Designing a minibinder against a Bacillus manliponensis helicase

The target is a helicase from Bacillus manliponensis, possibly just one domain of it.

Target sequence: MENDFTSYASLDLVEHFDFVTIDLQRKFFVVHIVEVKTDKILLKVFINYDEDDVRIEGDTAHYETMDIACLIESLKVTAKLCIENDLCNDEELETFLRS

Starting binder: ENIEEALKKVEKILDKFIDLEEDEEEDDEEFEEIIIIILRLLGRYIRFRGMYRFRFKRGDKEIEIRIAASADLVRATVTIGGRKLNITVPLPNQ

Predicted structure:
């Protein structure tokens, strides 16, 4: 006995954020936005935290309705965490977040 | 306790929300509250820093939530029929 509609829901990780440079003295961060399915770097994001300056390299076409603003704010939150907790590399960041 | 069980709970919540939406004028605050509940149900399964895509579909109705996950915060862009909302939800640490 099936009703009129079949519904489904899914949750997928589509890109991961790799903090490839964490420079706490300069408060400078380089983040790679990597497509999970291909391991291709889609964007490179450069953050100068104290200057509130963010620069993006890569093709943002159709990627970005409001997604870029959301992504940038998420990366800034992580950068702040690194500064506040003296996390100097991606491995220390991962360990801190997993705890 | 697993992602499949969590997704089924989210499915039921969205099924009920879609049924109510057809009968009433939509309120952005009520919609935002429902999305926050969904994100908190899914939060345990958002363990990597990255962009997640949640999709729900029933018939010709579709909800997509794009979730930029950071440390203890999730920022989400929600799209339903061309409408977009930005929502920030604090998630509990583990």
């Amino acid at each position: 006995m099936e009703n009129d509609f079949t519904s489904y829901a899914s949750l997928d990780l589509v890109e991961h954020f790799d903090f490839v440079t964490i420079d706490l003295q300069r408060k400078f961060f380089v983040v790679h936005i990597v497509e999970v399915k291909t391991d291709k770097i889609l964007l490179k994001v450069f953050i100068n935290y104290d200057e509130d300056d963010v620069r993006i390299e890569g093709d943002t076409a159709h990627y970005e309705t409001m997604d870029i603003a959301c992504l940038i704010e998420s990366l800034k939150v992580t950068a702040k965490l690194c500064i506040e907790n003296d996390l100097c590399n991606d491995e220390e960041l991962e360990t801190f977040l997993r705890s | 306790e697993n992602i499949e069980e969590a997704l089924k709970k989210v499915e039921k919540i969205l099924d009920k929300f879609i049924d109510l939406e057809e009968d009433e004028e939509e309120d952005d605050e009520e919609f935002e509250e429902i999305i926050i509940i969904i994100l908190r149900l899914l939060g345990r399964y958002i363990r990597f820093r990255g962009m997640y895509r949640f999709r729900f579909k029933r018939g010709d109705k579709e909800i997509e939530i794009r979730i930029a996950a950071s440390a203890d915060l999730v920022r989400a862009t929600v799209t339903i029929g061309g409408r977009k909302l930005n929502i920030t939800v604090p998630l509990p640490n583990q």

All structures and binding effects described here are computed predictions and, however reasonable they look, have not been measured.

1. The first step makes Arg49→Leu + Gly50→Lys + Arg55→Thr in the starting binder, our initial reference. Arg49 forms salt bridges with target Asp90 and Glu94, Gly50 grazes the target, and Arg55 pairs backbones with target Ser10. The variant scores level with the reference and is set aside. Leu49 meets target Phe19, Leu93 and Leu97, while Lys50 reaches target Leu13, so new packing may offset the lost salt bridges.

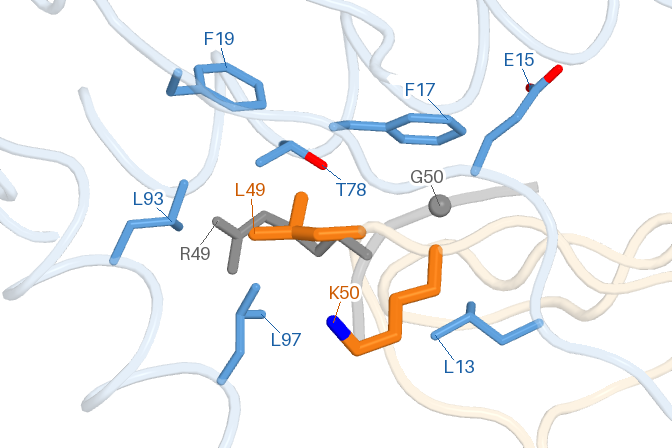
Arg49→Leu + Gly50→Lys near target Leu13, Phe19 and Leu97, with old side chains gray, new ones orange and target residues blue. Throughout, dashed lines are the polar contacts of just the one model drawn; the text goes by what most predictions agree on, which may be fewer bonds.

2. Next comes Met51→Ile + Arg66→Tyr + Arg75→Phe. On the binder's first strand, Met51 touches target Val14, Glu15, Phe17 and Leu71; on the next two, Arg66 pairs with target Asp67 and Arg75 touches target Glu73. This scores above the reference and replaces it. Ile51 and Tyr66 both reach target Thr65 and Met66, and Phe75 covers Cys70, Glu73, Ser74 and Val77 on a target helix. Broader hydrophobic packing probably helps, though the three mutations share the credit.

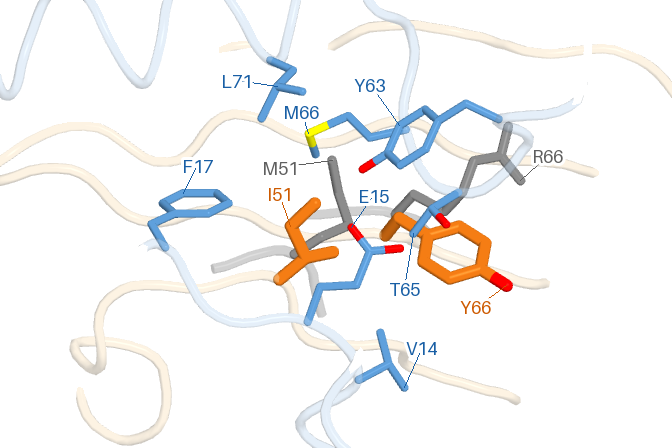
Met51→Ile + Arg66→Tyr beside target Val14, Phe17, Thr65 and Met66.

3. In Phe48→Tyr + Ile51→Leu + Phe54→His, loop residue Phe48 has no stable partner, Ile51 sits among target Val14, Phe17 and Met66, and Phe54 touches target Ala9. The result scores far below the reference. Tyr48 finds target Glu94, Leu51 keeps the same neighbors, and His54 hydrogen-bonds to the target's Ser10 backbone, but bonds to target Ser7 disappear. Losing strand-friendly β-branching at 51 or hydrophobic bulk at 54 could be responsible.

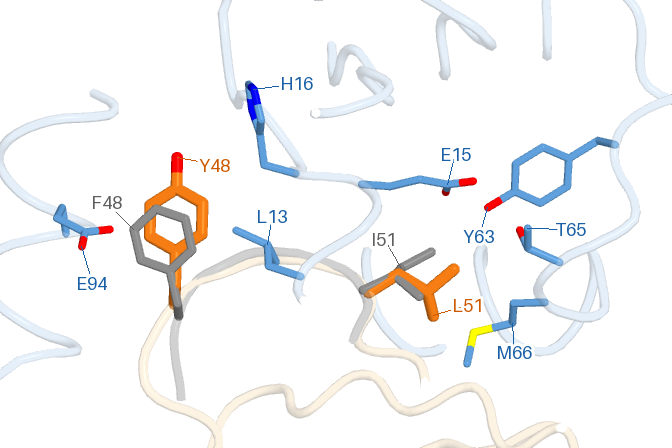
Ile51→Leu + Phe48→Tyr with target Glu15, Met66 and Glu94.

4. Glu11→Asp + Ile51→Phe + Glu62→Phe alters a helix residue bonded to target Ser7, the isoleucine beside target Phe17, and a second-strand residue without steady contacts. It scores far below the reference. Asp11 keeps its bond, while Phe51 shifts toward target Cys70 and Leu71, away from Thr65 and Met66. A rigid ring may fit this space poorly.

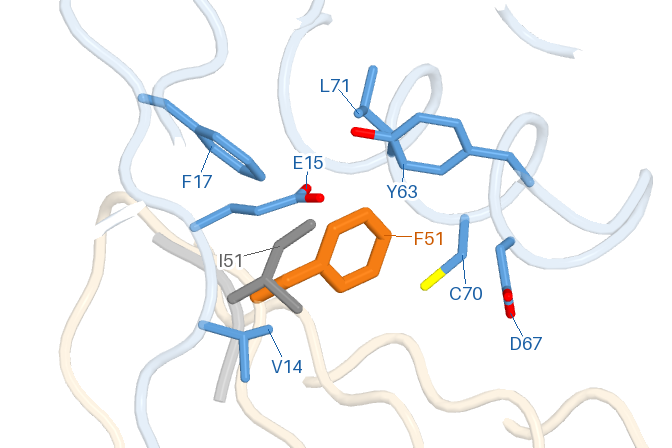
Ile51→Phe among target Phe17, Cys70 and Leu71.

5. With Glu11→Gln + Arg58→Leu + Ala68→Ile, the original partners on the target are Ser7 for Glu11, Phe5 and Ser7 for Arg58, and Met66 for Ala68. The design scores below the reference. Ile68 reaches target Phe17, Cys70 and Leu71, but Gln11 and Leu58 both let go of target Ser7. Loosening that end of the interface may outweigh the added packing.

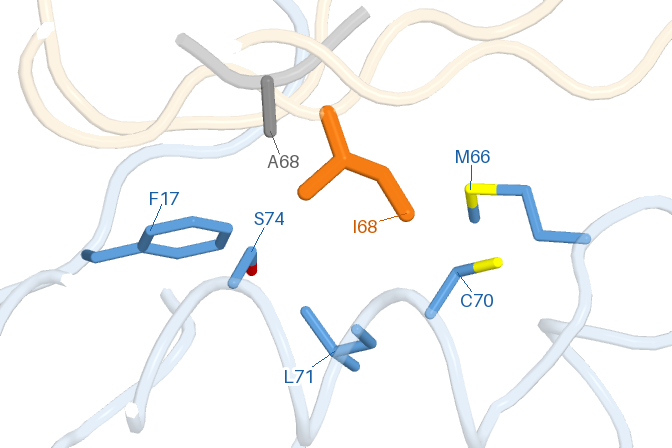
Ala68→Ile facing target Phe17, Cys70 and Leu71.

6. The mutations are Ile3→Tyr + Phe56→Thr + Phe75→Tyr. Ile3 brushes target Leu11, Phe56 rests on target Ser7, and Phe75 lies along the target helix. Together they score below the reference. Tyr3 bonds to the target's Leu11 backbone, Thr56 touches target Ala9, and Tyr75 loses target Val77. Binder Lys57 also stops pairing with target Tyr8, suggesting that the strand frays.

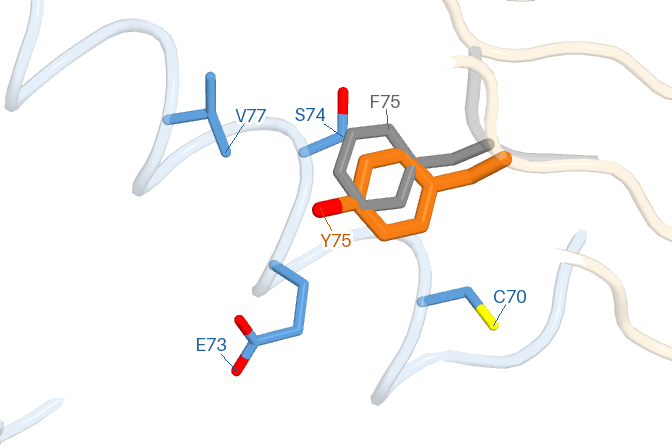
Phe75→Tyr against target Cys70, Glu73, Ser74 and Val77.

7. Gly50→Asp + Ile51→Val + Phe75→Tyr changes the glycine near target His16 and side chains touching target Phe17 and Val77, respectively. It scores about the same as the reference, which stays. Asp50 hydrogen-bonds to target His16, Val51 retains most of isoleucine's contacts, and Tyr75 again misses target Val77. Valine's β-branching may make it an adequate substitute, and Tyr75 now looks a less likely cause of the drop in step 6.

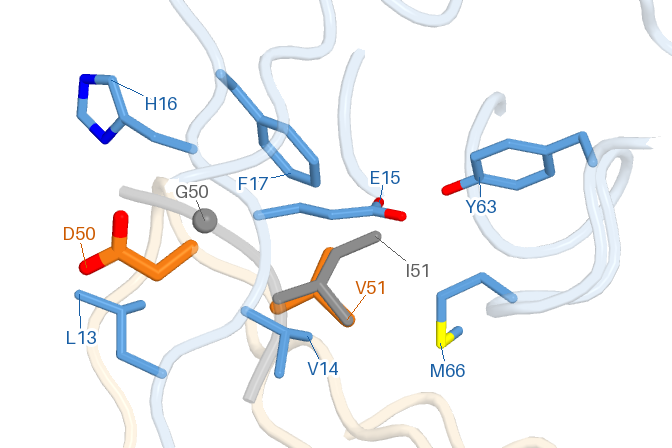
Ile51→Val + Gly50→Asp near target Leu13, His16 and Phe17.

8. For Phe54→Gln + Gly59→Lys + Glu62→Trp, Phe54 starts on target Ala9, Gly59 skims target Thr6, and Glu62 has no lasting contact. This variant scores far below the reference. Gln54 bonds to the target's Tyr8 backbone, the other two find no partner, and binder Arg55 unpairs from target Ser10. A polar residue at 54 plausibly unsettles the strand.

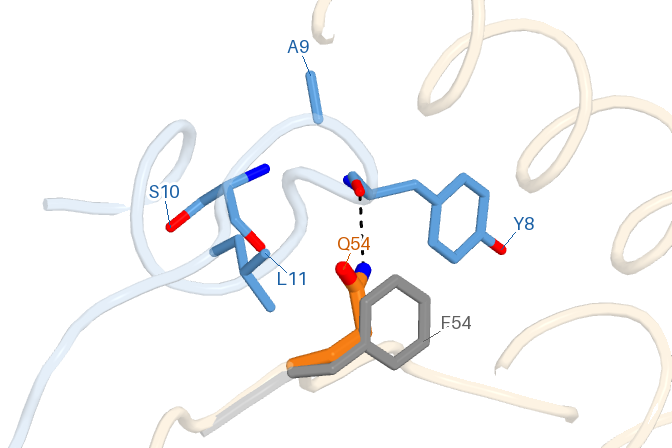
Phe54→Gln alongside target Tyr8, Ala9, Ser10 and Leu11.

9. Phe48→His + Tyr52→Leu + Tyr66→Leu replaces three aromatics: unengaged Phe48, Tyr52 over target Leu11 to Leu13, and Tyr66 on target Val14, Thr65 and Met66. The design scores on a par with the reference and is not kept. His48 touches target Leu13, Leu52 preserves the tyrosine's contacts, and Leu66 holds only target Thr65. Neither tyrosine ring appears essential.

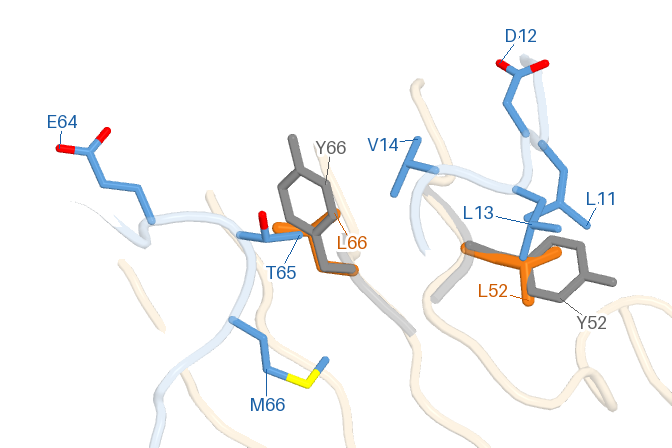
Tyr52→Leu + Tyr66→Leu with target Leu11, Leu13 and Thr65.

10. In Arg53→Lys + Arg55→Thr + Ala71→Glu, the arginines pair backbones with target Asp12 and Ser10, Arg53 adds a salt bridge to that aspartate, and Ala71 grazes target Leu81. The variant scores roughly even, leaving the reference in place. The salt bridge goes and Glu71 hardly engages, but both backbone pairings survive, and they probably matter more.

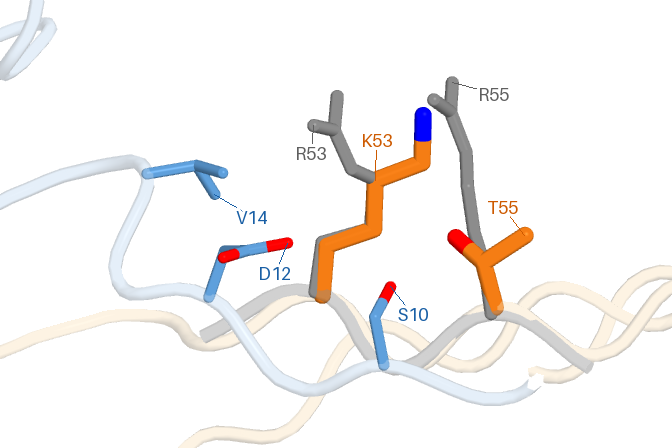
Arg53→Lys + Arg55→Thr opposite target Ser10, Asp12 and Val14.

11. Next is Leu7→Phe + Ile51→His + Lys57→Phe. Leu7 touches target Ser10 and Leu11, Ile51 lies against target Val14 and Phe17, and Lys57 pairs with target Tyr8. It scores far below the reference. Both phenylalanines add packing and His51 hydrogen-bonds to target Glu15 and Tyr63, so the new contacts do not explain the fall. Burying a polar ring may be costly, and binder Glu11 also loses its bond to target Ser7.

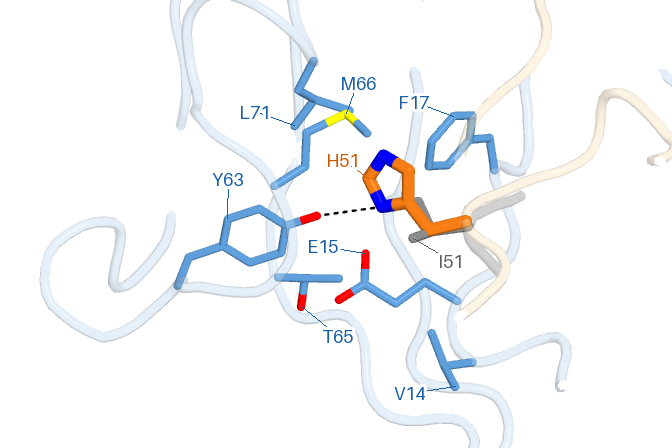
Ile51→His among target Glu15, Phe17, Tyr63 and Met66.

12. Arg58→Ala + Glu62→Trp + Tyr66→Asn involves the arginine on target Phe5 and Ser7, the unengaged glutamate, and the tyrosine spanning target Val14, Thr65 and Met66. Scoring much like the reference, it is not adopted. Ala58 scarcely reaches the target, Trp62 stays unengaged, and Asn66 bonds to the target's Thr65 backbone, perhaps compensating for lost packing.

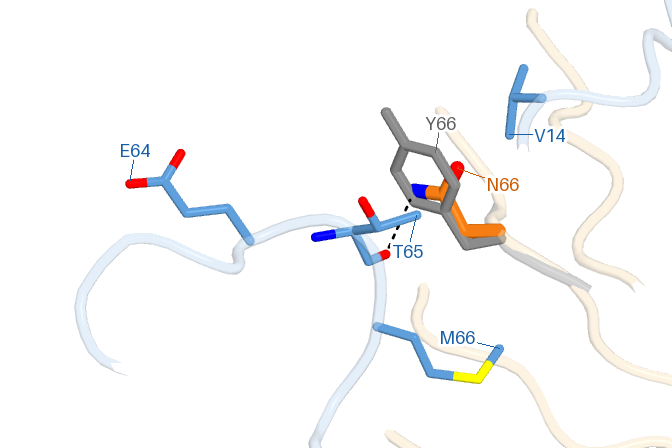
Tyr66→Asn beside target Val14, Thr65 and Met66.

13. In Glu11→Arg + Gly50→Lys + Ala71→Lys, Glu11 bonds to target Ser7, while Gly50 and loop residue Ala71 make only glancing contacts. The combination scores above the reference and takes over. Arg11 keeps the bond and extends over target Tyr8 and Ala9, Lys50 touches target Leu13, and Lys71 lies on target Leu81, Phe96 and Leu97. These long side chains probably supply both nonpolar packing and a charge suited to an acidic target.

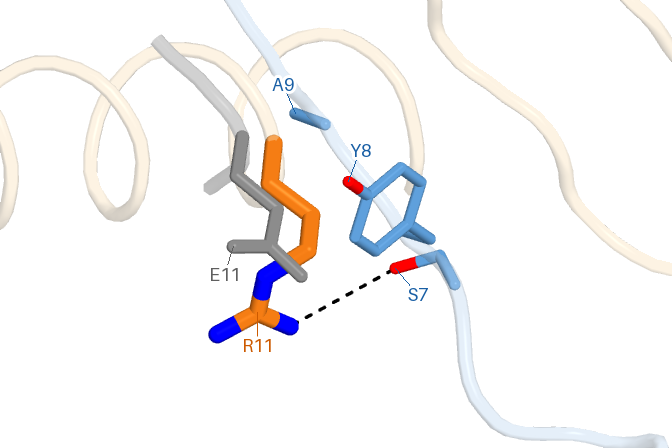
Glu11→Arg next to target Ser7, Tyr8 and Ala9.

14. Ile46→Leu + Phe48→Glu + Lys50→Ala changes residues touching target Leu11, Leu97 and Leu13, respectively. It scores level with the reference, which is retained. Glu48 keeps its partner, whereas Leu46 and Ala50 largely withdraw. Lys50 thus seems dispensable, pointing tentatively to Arg11 or Lys71 for the previous gain.

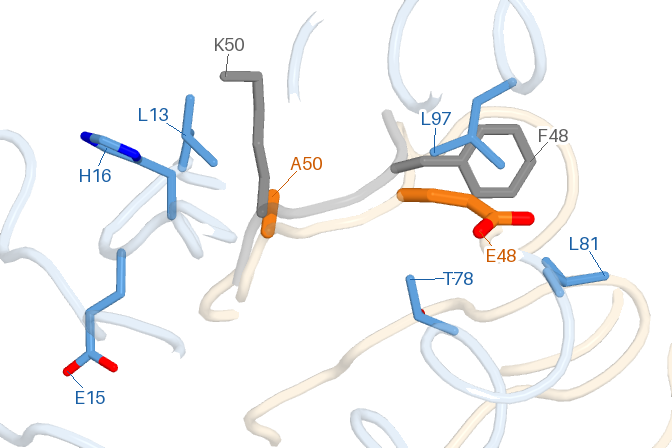
Lys50→Ala + Phe48→Glu near target Leu13, His16 and Leu97.

15. The step is Phe54→Ser + Lys57→Phe + Thr77→Asn. Phe54 touches target Ala9, Lys57 pairs with target Tyr8, and third-strand Thr77 contacts target Met66 and bonds to the target's Asp67 backbone. The result scores below the reference. Ser54 bonds to the target's Ser10 backbone and Phe57 leans on target Tyr8, but Asn77 nearly disengages. Losing either the ring at 54 or the threonine's contacts could account for it.

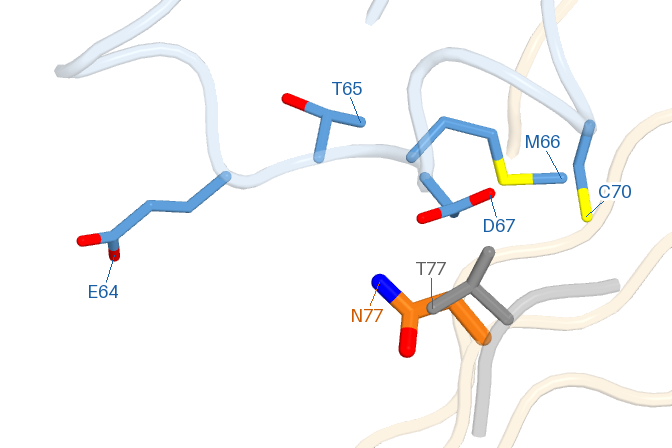
Thr77→Asn with target Thr65, Met66 and Asp67.

16. Ile51→Phe + Leu73→Val + Thr77→Ile swaps the isoleucine by target Phe17, a leucine brushing target Val77, and the threonine bonded to target Asp67. It scores far below the reference. Phe51 keeps isoleucine's partners, Val73 has none, and Ile77 cannot make the hydrogen bond. Binder Tyr66 leaves target Val14 and Met66, possibly crowded by the ring at 51.

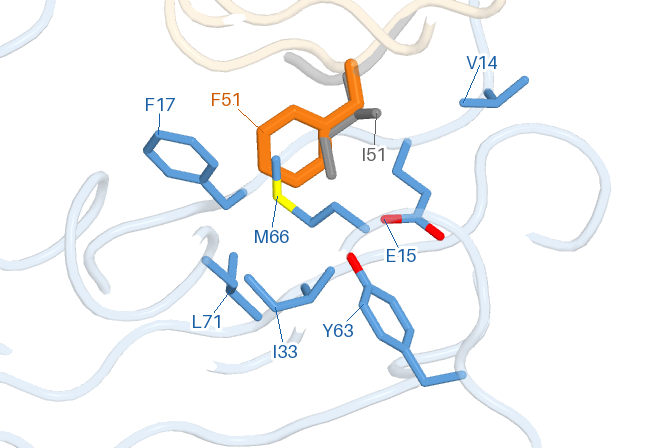
Ile51→Phe among target Val14, Phe17 and Met66.

17. In Arg11→Tyr + Arg49→Tyr + Phe54→Glu, the outgoing residues hold target Ser7, the target's Asp90 and Glu94, and target Ala9, respectively. The variant scores far below the reference. No reliable pose is predicted, so its contacts are unknown. Removing two positive charges and putting a negative one at a hydrophobic position likely suits this acidic target poorly.

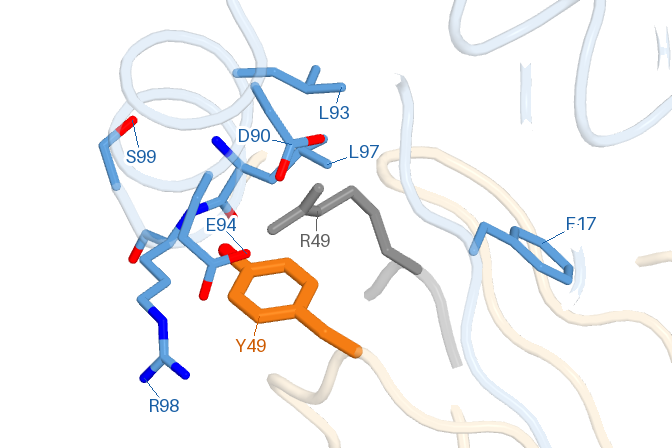
Arg49→Tyr, overlaid on the reference's pose, near target Asp90, Glu94 and Leu97.

18. Arg53→Gln + Lys57→Tyr + Arg58→Val changes first-strand residues contacting target Asp12, Tyr8 and Ser7, in that order. This scores below the reference. Gln53 keeps its backbone pairing without the salt bridge, while Tyr57 and Val58 merely graze target Phe5. Since losing that salt bridge is tolerated in step 10, the unpaired strand end or reduced positive charge is the likelier cause.

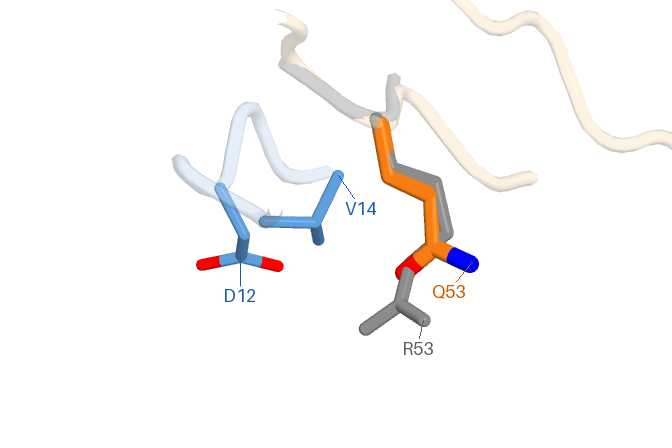
Arg53→Gln opposite target Asp12 and Val14.

The best design comes from step 13 and scores far above the start, carrying Glu11→Arg + Gly50→Lys + Met51→Ile + Arg66→Tyr + Ala71→Lys + Arg75→Phe. Its interface is confidently predicted.

Final binder: ENIEEALKKVRKILDKFIDLEEDEEEDDEEFEEIIIIILRLLGRYIRFRKIYRFRFKRGDKEIEIYIAASKDLVFATVTIGGRKLNITVPLPNQ

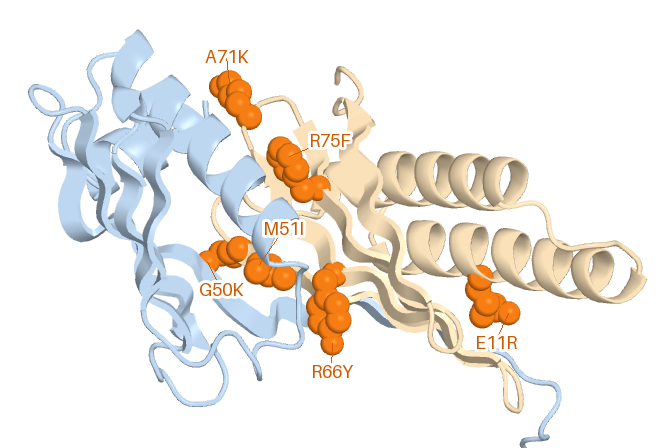
The whole final complex, with the target pale blue, the binder pale orange and side chains that differ from the start as orange spheres.

The predictions favor a binder whose residues 49 to 57 pair backbones with the target strand from Tyr8 to Phe17, with the binder's first helix holding target Ser7 through Arg11 and Asp15. Because mutations come in groups, individual preferences are inferences. The clearest are a β-branched hydrophobic residue, Ile or Val, at binder position 51 and Phe at 54.

Around that strand, the favored design has an aromatic at 75 against the target helix, Thr77 bonded to the target's Asp67 backbone, and long positive side chains at 11 and 71. Binder positions 48, 50, 52, 55 and 66 appear more forgiving. The predictions argue against Leu, Phe or His at 51, polar residues at 54, and combinations that release the target's Ser7 and Tyr8.